Changes to a minibinder against a Nitrospirota histidine kinase

Target, a histidine kinase from Nitrospirota (possibly a single domain of it): MLVKTEPKRLLIVDDEPTILLTLSYMLRSEGVEVMTASRLEPAEEALSRYAFDVVIADIRMSGILGIEGLELLSYIKRNWPATHVIVMTAYGSDEIKKEAYGRGADHYYEKPVDIQQLMAHVRSLGVPVKG

Starting binder, 75 residues: QSELSEEEREKIIKKFVRNFLRLFGPDDEELFEELLEAARELAEKEGFEEPSRESFDDLLRGFTEVFMEILAKRQ

The two are predicted to dock like this:
Amino acid sequence: MLVKTEPKRLLIVDDEPTILLTLSYMLRSEGVEVMTASRLEPAEEALSRYAFDVVIADIRMSGILGIEGLELLSYIKRNWPATHVIVMTAYGSDEIKKEAYGRGADHYYEKPVDIQQLMAHVRSLGVPVKG
Amino acid sequence: QSELSEEEREKIIKKFVRNFLRLFGPDDEELFEELLEAARELAEKEGFEEPSRESFDDLLRGFTEVFMEILAKRQ
């Protein structure tokens, strides 16, 4: 029988499987459960079934004019306002950054991401990842 | 036995190194080659006669650990 506190939950949403694998590996820690989703529908399903403390989402999840991560951000904040959201993008601009924060993002990153800064921000949001 | 494992493995390893550097940078050619060589060495050491999805995912996680060590030394 385990005598431990409930794990904190982190969801990673990105359409690239190797990114999901890399980030989930980097962010796993004792007391932290990391889940992944490769598209909006699986991400929304996970959010309806589990309580997440932090969601990390790529803004663009297709090879198109994708703002799926911004749409997910708004969806999360409307339905689970206590869930924190970090967004990332390889295709950033001042307009996209302003839009992300306007929709309630806690942090915004343009890739490449400083992993130590990301982990510090995740910890500050209550998820005890180790660096 | 088909020849799919060697060429396809190399392509997958190169893609993983590229995606890792796209995420954590820096994206320079010398670092890319260093990470690629480290990935090849780990792949040879671990052995890949087993084509399971789970063993391959474990290998990719191992790549990440080694790559982060290399990045840390360069910083």
């Amino acid at each position: 029988m385990l005598v431990k506190t409930e794990p904190k939950r982190l969801l990673i949403v990105d359409d690239e499987p190797t990114i999901l694998l890399t980030l989930s590996y980097m962010l796993r820690s004792e007391g932290v459960e990391v889940m992944t989703a490769s598209r909006l529908e699986p991400a929304e399903e996970a959010l309806s079934r589990y309580a997440f403390d932090v969601v990390i989402a790529d803004i663009r999840m297709s090879g198109i004019l994708g703002i799926e991560g911004l749409e997910l951000l708004s969806y999360i904040k409307r339905n689970w306002p206590a869930t924190h959201v970090i967004v990332m993008t390889a295709y950033g601009s001042d307009e996209i950054k302003k839009e992300a924060y306007g929709r309630g993002a806690d942090h915004y990153y343009e890739k490449p991401v400083d992993i130590q800064q990301l982990m510090a921000h995740v910890r500050s949001l209550g998820v005890p990842v180790k660096g | 036995q088909s020849e799919l494992s060697e060429e396809e493995r190399e392509k997958i390893i190169k893609k993983f190194v590229r995606n890792f550097l796209r995420l954590f940078g820096p994206d320079d050619e010398e670092l890319f080659e260093e990470l690629l060589e480290a990935a090849r060495e780990l792949a040879e050491k671990e052995g890949f006669e087993e084509p399971s999805r789970e063993s391959f995912d474990d290998l990719l996680r191992g790549f990440t650990e080694v790559f982060m060590e290399i990045l840390a030394k360069r910083q």

The site combines a largely nonpolar helical surface (target T18, I19, L21, T22, L23, Y25, M26, I115 and Q116) with loop residues E16, K111, P112 and V113. At the start, binder helix 1 presents K15 and N19 to target E16, and lays F16, F20, L23 and F24 against the neighbouring surface. Binder helix 3 adds L60, R61, T64 and M68, which cover target L21, Y25, M26 and I115. Each trial modifies the incumbent, the best design so far. All structures and outcomes here are a model's predictions, unverified by experiment.

Trial 1. The binder takes L36I, R61L and M68F together. L36, in helix 2, has no steady target contact; R61 rests on target Y25, and M68 on target M26 and I115. Under these changes, the predicted interface becomes neither stronger nor weaker, and the incumbent stays. L61 reaches target L21 as well as Y25, F68 keeps the methionine's partners, and I36 stays out of contact. Binder N19 loses its hydrogen bond to target T18, so gains and losses may cancel.

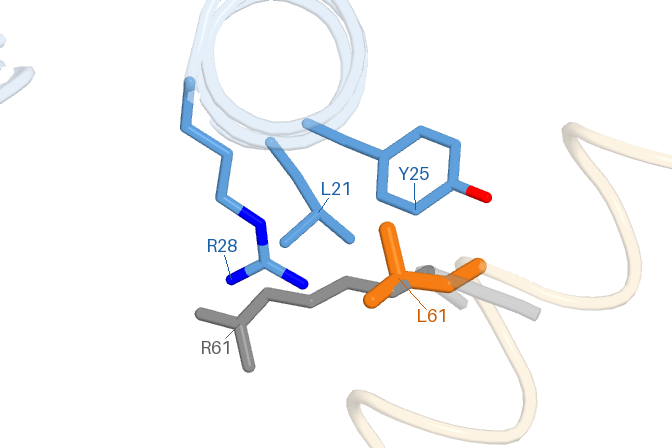
R61L beside target L21, Y25 and R28, with the old side chain gray, the new one orange and target residues blue. Dashes in these pictures mark polar contacts in a single prediction; the text goes by what most predictions agree on, which may be fewer bonds.

Trial 2. T64L replaces a helix 3 threonine that lies against target M26. Modelled binding by the variant resembles that of the incumbent, and the change is not kept. The leucine meets target T22 and Y25 instead, apparently trading one patch of packing for another of similar worth.

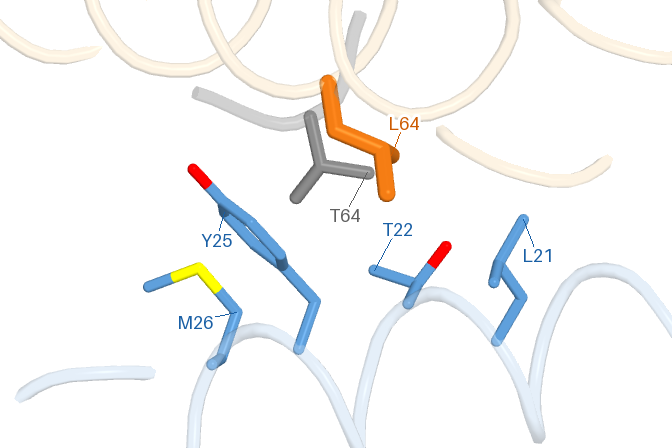
T64L with target L21, T22, Y25 and M26.

Trial 3. F24I removes a helix 1 ring that sits against target T22, L23 and I115. The change seems to leave predicted affinity intact, and the incumbent stands. Of those partners, isoleucine retains only I115, which suggests that a smaller hydrophobic side chain is enough here.

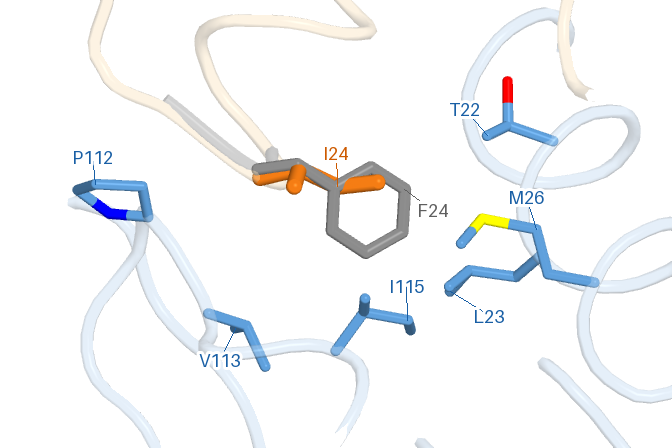
F24I among target T22, L23, M26, V113 and I115.

Trial 4. N19K changes a helix 1 asparagine that hydrogen-bonds to target E16 and T18 and leans on E16. By the model, it likely makes a tighter binder, and the variant becomes the incumbent. The lysine lies against E16 and forms a salt bridge with it. Binder L23 shifts away from target L23 and gains E16 and T18, while binder F24 gains target I19. Pairing a positive charge with the glutamate plausibly outweighs the lost neutral hydrogen bonds, though the repacking may also help.

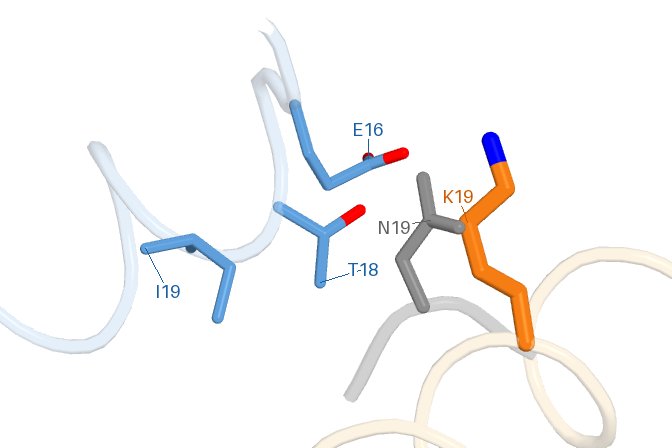
N19K with target E16, T18 and I19.

Trial 5. L23W, L60I and Q75M come together. Binder L23 nestles against target E16, T18 and I19 and shares a backbone hydrogen bond with V113; L60 touches target L21, and terminal Q75 grazes target Q116. Their computed effect on binding is to weaken it. W23 keeps the backbone bond and contacts target D14, I19, M88, K111 and V113, giving up E16 and T18. I60 still meets L21, and M75 has no steady partner. The bulky indole may fit poorly despite its reach, but the trial does not isolate it.

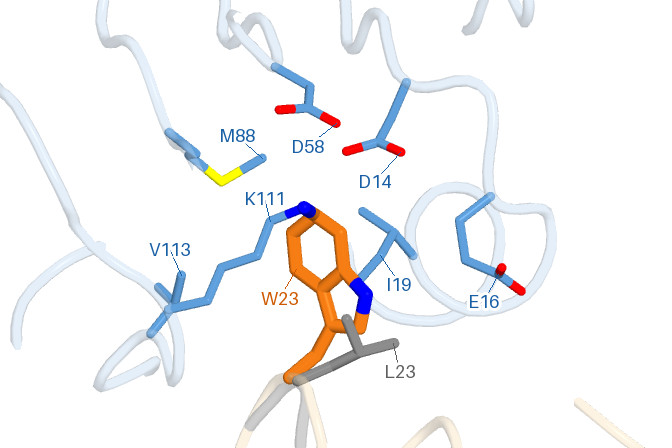
L23W amid target D14, E16, I19, M88, K111 and V113.

Trial 6. L23F alone replaces the same leucine, which lies on target E16, T18 and I19. The predicted verdict is detrimental. Phenylalanine preserves the backbone bond to target V113 and the contacts with E16 and I19, but exchanges T18 for K111. Binder R61 also sits near the like-charged target R28. Since the backbone bond survives, the likely problem is shape, with a flat ring suiting this spot less well than a branched leucine; the repulsion may add to the cost.

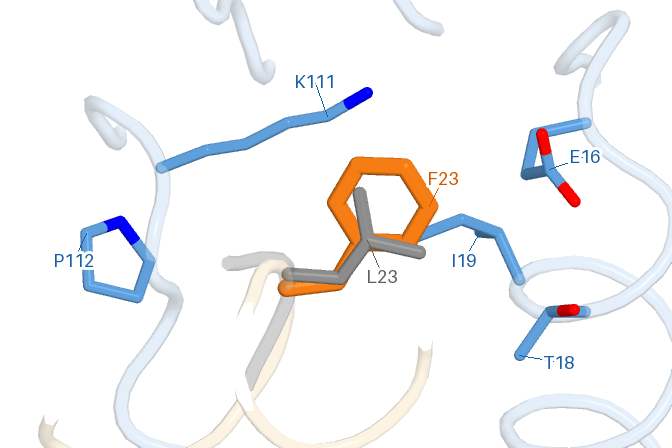
L23F with target E16, T18, I19, K111 and P112.

Trial 7. The changes are F16L, G25I and R61W. In the incumbent, binder F16 covers target T18, loop residue G25 skims P112, and R61 only brushes L21. Under this set, the interface is expected to become far weaker. The model cannot place the binder reliably, so there are no new contacts to read. Lost packing at position 16 or lost glycine flexibility could contribute, but the causes cannot be separated.

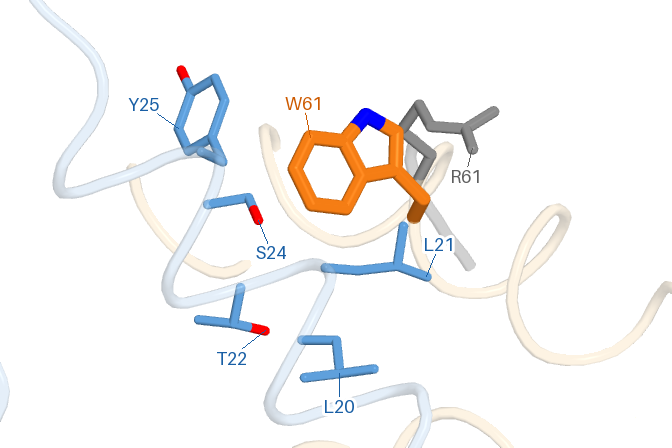
R61W near target L21, T22 and Y25, with the two designs superimposed.

Trial 8. L23W is combined with R61F and T64K. Binder L23 contacts target E16, T18, I19 and V113, R61 grazes L21, and T64 now rests on T22. Predicted binding trails far behind that of the incumbent. No dependable bound arrangement emerges. A large ring at position 23 and a charge facing mostly nonpolar surface at 64 are both plausible liabilities, though neither is tested alone.

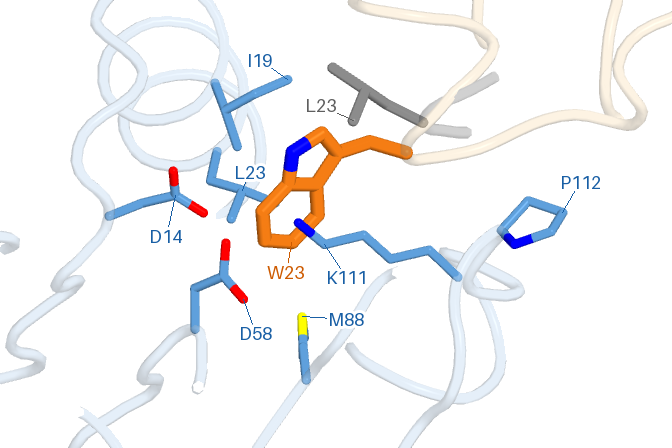
L23W with target D14, I19, L23, M88 and K111.

Trial 9. F20V, L23F and M68F enter together. Binder F20 lightly touches target T22, L23 sits on E16, T18 and I19, and M68 spans T22, M26 and I115. The set seems to diminish computed affinity. V20 only skims target T18 and T22, and F68 loses T22. F23 keeps its backbone bond and meets target I19, L23, M88, K111 and V113, while binder F24 loses I19. The result agrees with L23F alone, leaving the effects of the other changes unresolved.

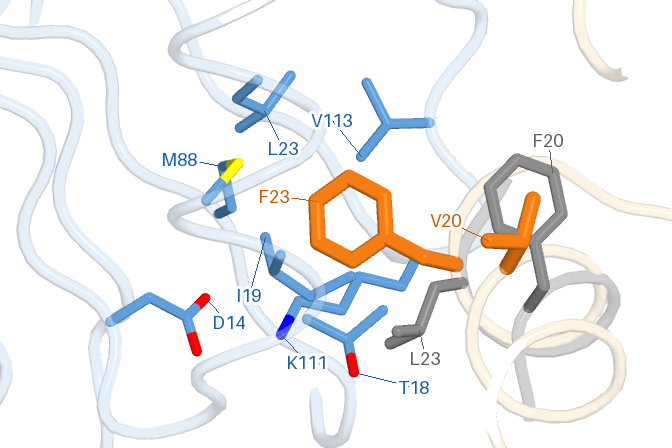
L23F and F20V with target T18, I19, L23, M88, K111 and V113.

Trial 10. K19L puts leucine in place of the lysine that pairs with target E16. It likely makes a far looser binder in the model. The binder's placement becomes uncertain, so new contacts cannot be assigned. Leucine offers neither charge nor side-chain hydrogen bonding, and probably leaves the target carboxylate facing a greasy neighbour.

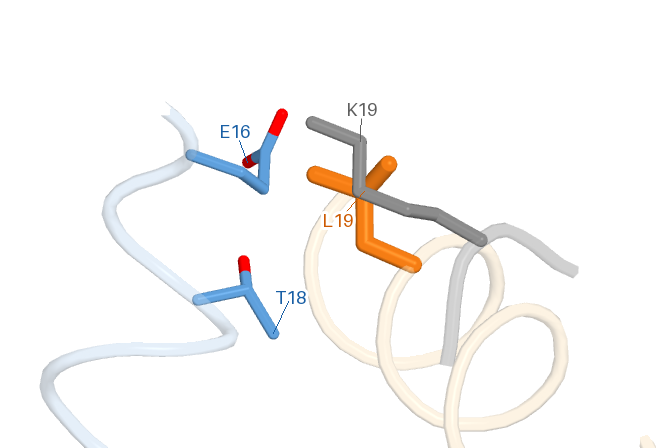
K19L beside target E16 and T18.

Trial 11. K19S exchanges that same partner of target E16 for a small polar residue. What it does to modelled binding is weaken it. Serine hydrogen-bonds to target T18, binder R22 takes up a salt bridge with E16, and binder L23 moves from E16 and T18 toward target L23 and M88. These polar substitutes may explain why serine costs less than leucine, although they do not appear to make up for the lysine.

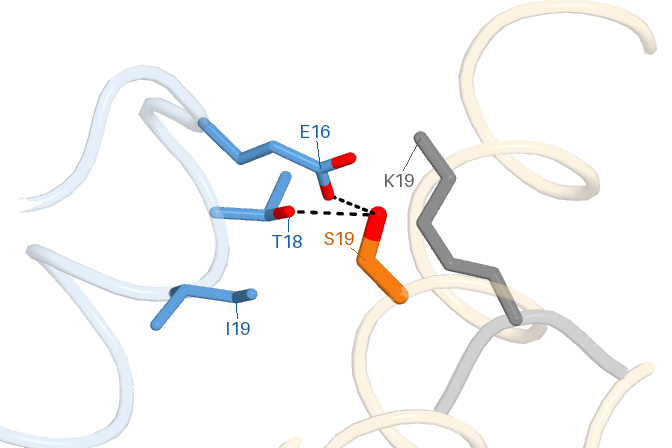
K19S with target E16, T18 and I19.

Trial 12. R22Q neutralizes a helix 1 arginine in marginal contact with target K111 and P112. The computed verdict is inconsequential, and the incumbent remains. Glutamine just reaches P112, and binder E65 gains a hydrogen bond to target Y25. The charge at position 22 seems dispensable while K19 is present.

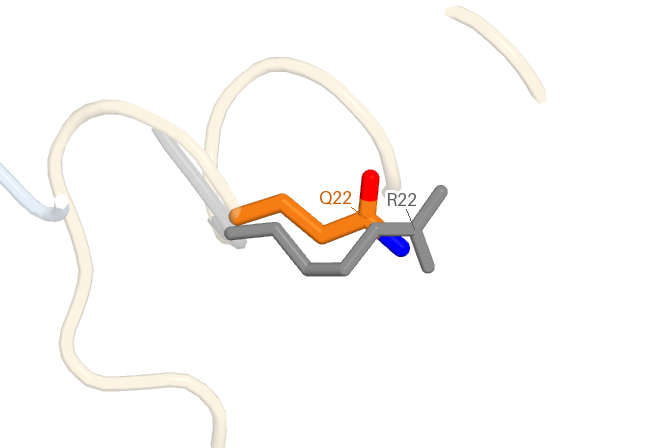
R22Q on the binder, with no target residue near enough to be drawn.

Trial 13. R61F alone replaces the helix 3 arginine that brushes target L21. Under this change, the predicted interface is about as strong as before, so arginine stays. The ring settles against target L21 and Y25, as leucine does in trial 1. Extra nonpolar contact here seems to add little, and R61F by itself is unlikely to explain trial 8.

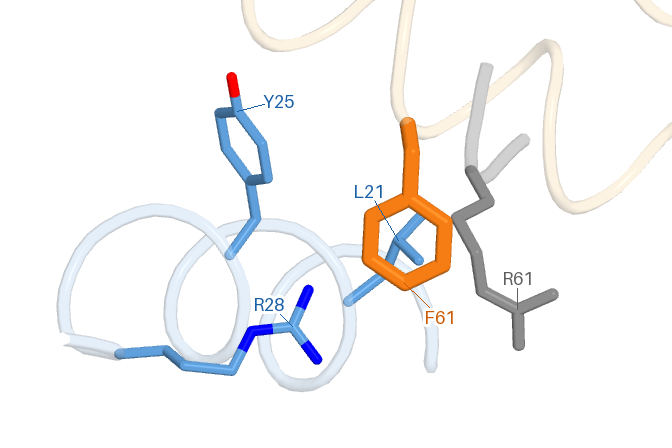
R61F beside target L21, Y25 and R28.

Trial 14. K19Y, R61E and T64F alter the binder residues that respectively pair with target E16, graze L21 and rest on T22. Modelled binding falls far short of the incumbent's. The complex is too uncertain for its contacts to be trusted. Losing the lysine's salt bridge is a likely contributor, given trials 10 and 11, but the helix 3 changes may share the blame.

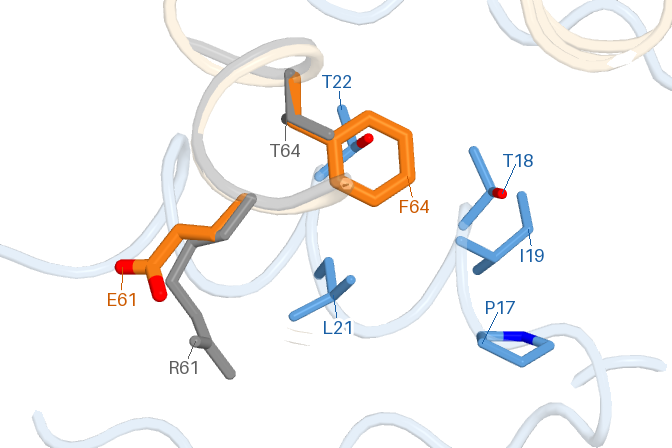
T64F and R61E near target T18, I19, L21 and T22, with the two designs superimposed.

Trial 15. The binder takes F16P, D57N and M68R. F16 lies on target T18, D57 in helix 3 has no steady partner, and M68 contacts target T22, M26 and I115. Together they seem to diminish predicted affinity greatly. The model finds no convincing way to seat the binder. Proline could disrupt helix 1, and arginine brings a charge to a hydrophobic patch, but neither effect is isolated.

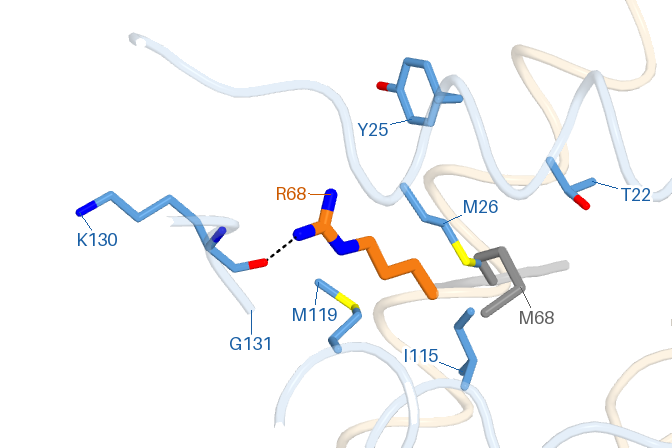
M68R with target T22, Y25, M26, I115 and M119.

Trial 16. E69D, L71Q and A72R change residues near the end of binder helix 3, none in steady contact with the target. By the prediction, they likely make a far tighter binder, and all are carried forward. D69 and Q71 remain out of contact, R72 just reaches target Q116, and binder M68 gains packing against Q116. These modest additions do not explain so large a gain. The helix end may sit more favorably, but no single change can take the credit.

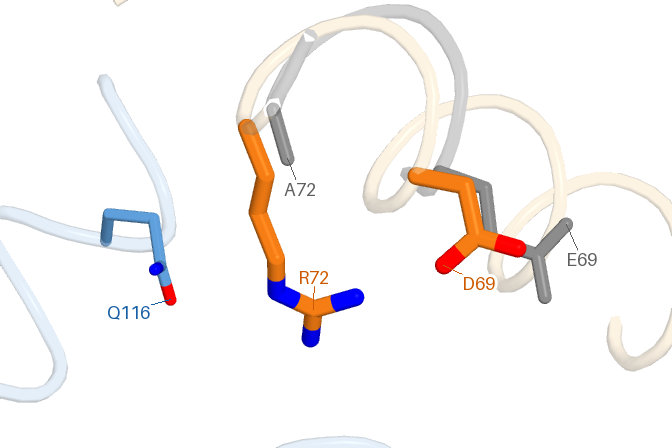
A72R and E69D near target Q116, with the two designs superimposed.

The best design overall carries N19K, E69D, L71Q and A72R, and is predicted to bind far better than the start, with a confidently modelled interface. Its sequence: QSELSEEEREKIIKKFVRKFLRLFGPDDEELFEELLEAARELAEKEGFEEPSRESFDDLLRGFTEVFMDIQRKRQ

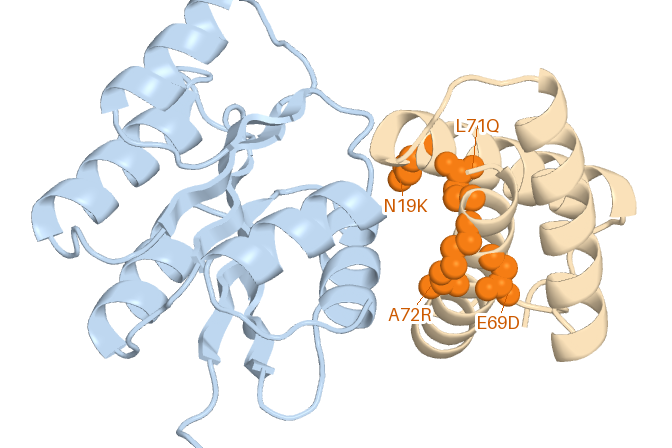
The whole final complex, with the target pale blue, the binder pale orange and side chains that differ from the start as orange spheres.

On binder helix 1, the predictions favor lysine at position 19 to pair with target E16, and leucine at 23 to fit against target E16, T18 and I19 while its backbone bonds to V113. Binder F20 and F24 cover target T22, with F24 also reaching I19, L23 and I115; isoleucine serves about as well at 24 in the starting design.

On helix 3, the favored design sets hydrophobic F56 and L60 against target L21, uncharged T64 against T22 and M26, and flexible, nonpolar M68 against M26, I115 and Q116. Binder R61 and E65 meet target Y25, the latter through a hydrogen bond. D69, Q71 and R72 are favored as a group, while glutamine at 22, phenylalanine at 61 and leucine at 64 each make little predicted difference.

The predictions argue most directly against removing the charge at binder position 19 or placing an aromatic ring at 23, even one that reaches more of the target. More tentatively, because these appear only in combinations, they disfavor proline in helix 1, replacement of G25, and positive charges at 64 or 68.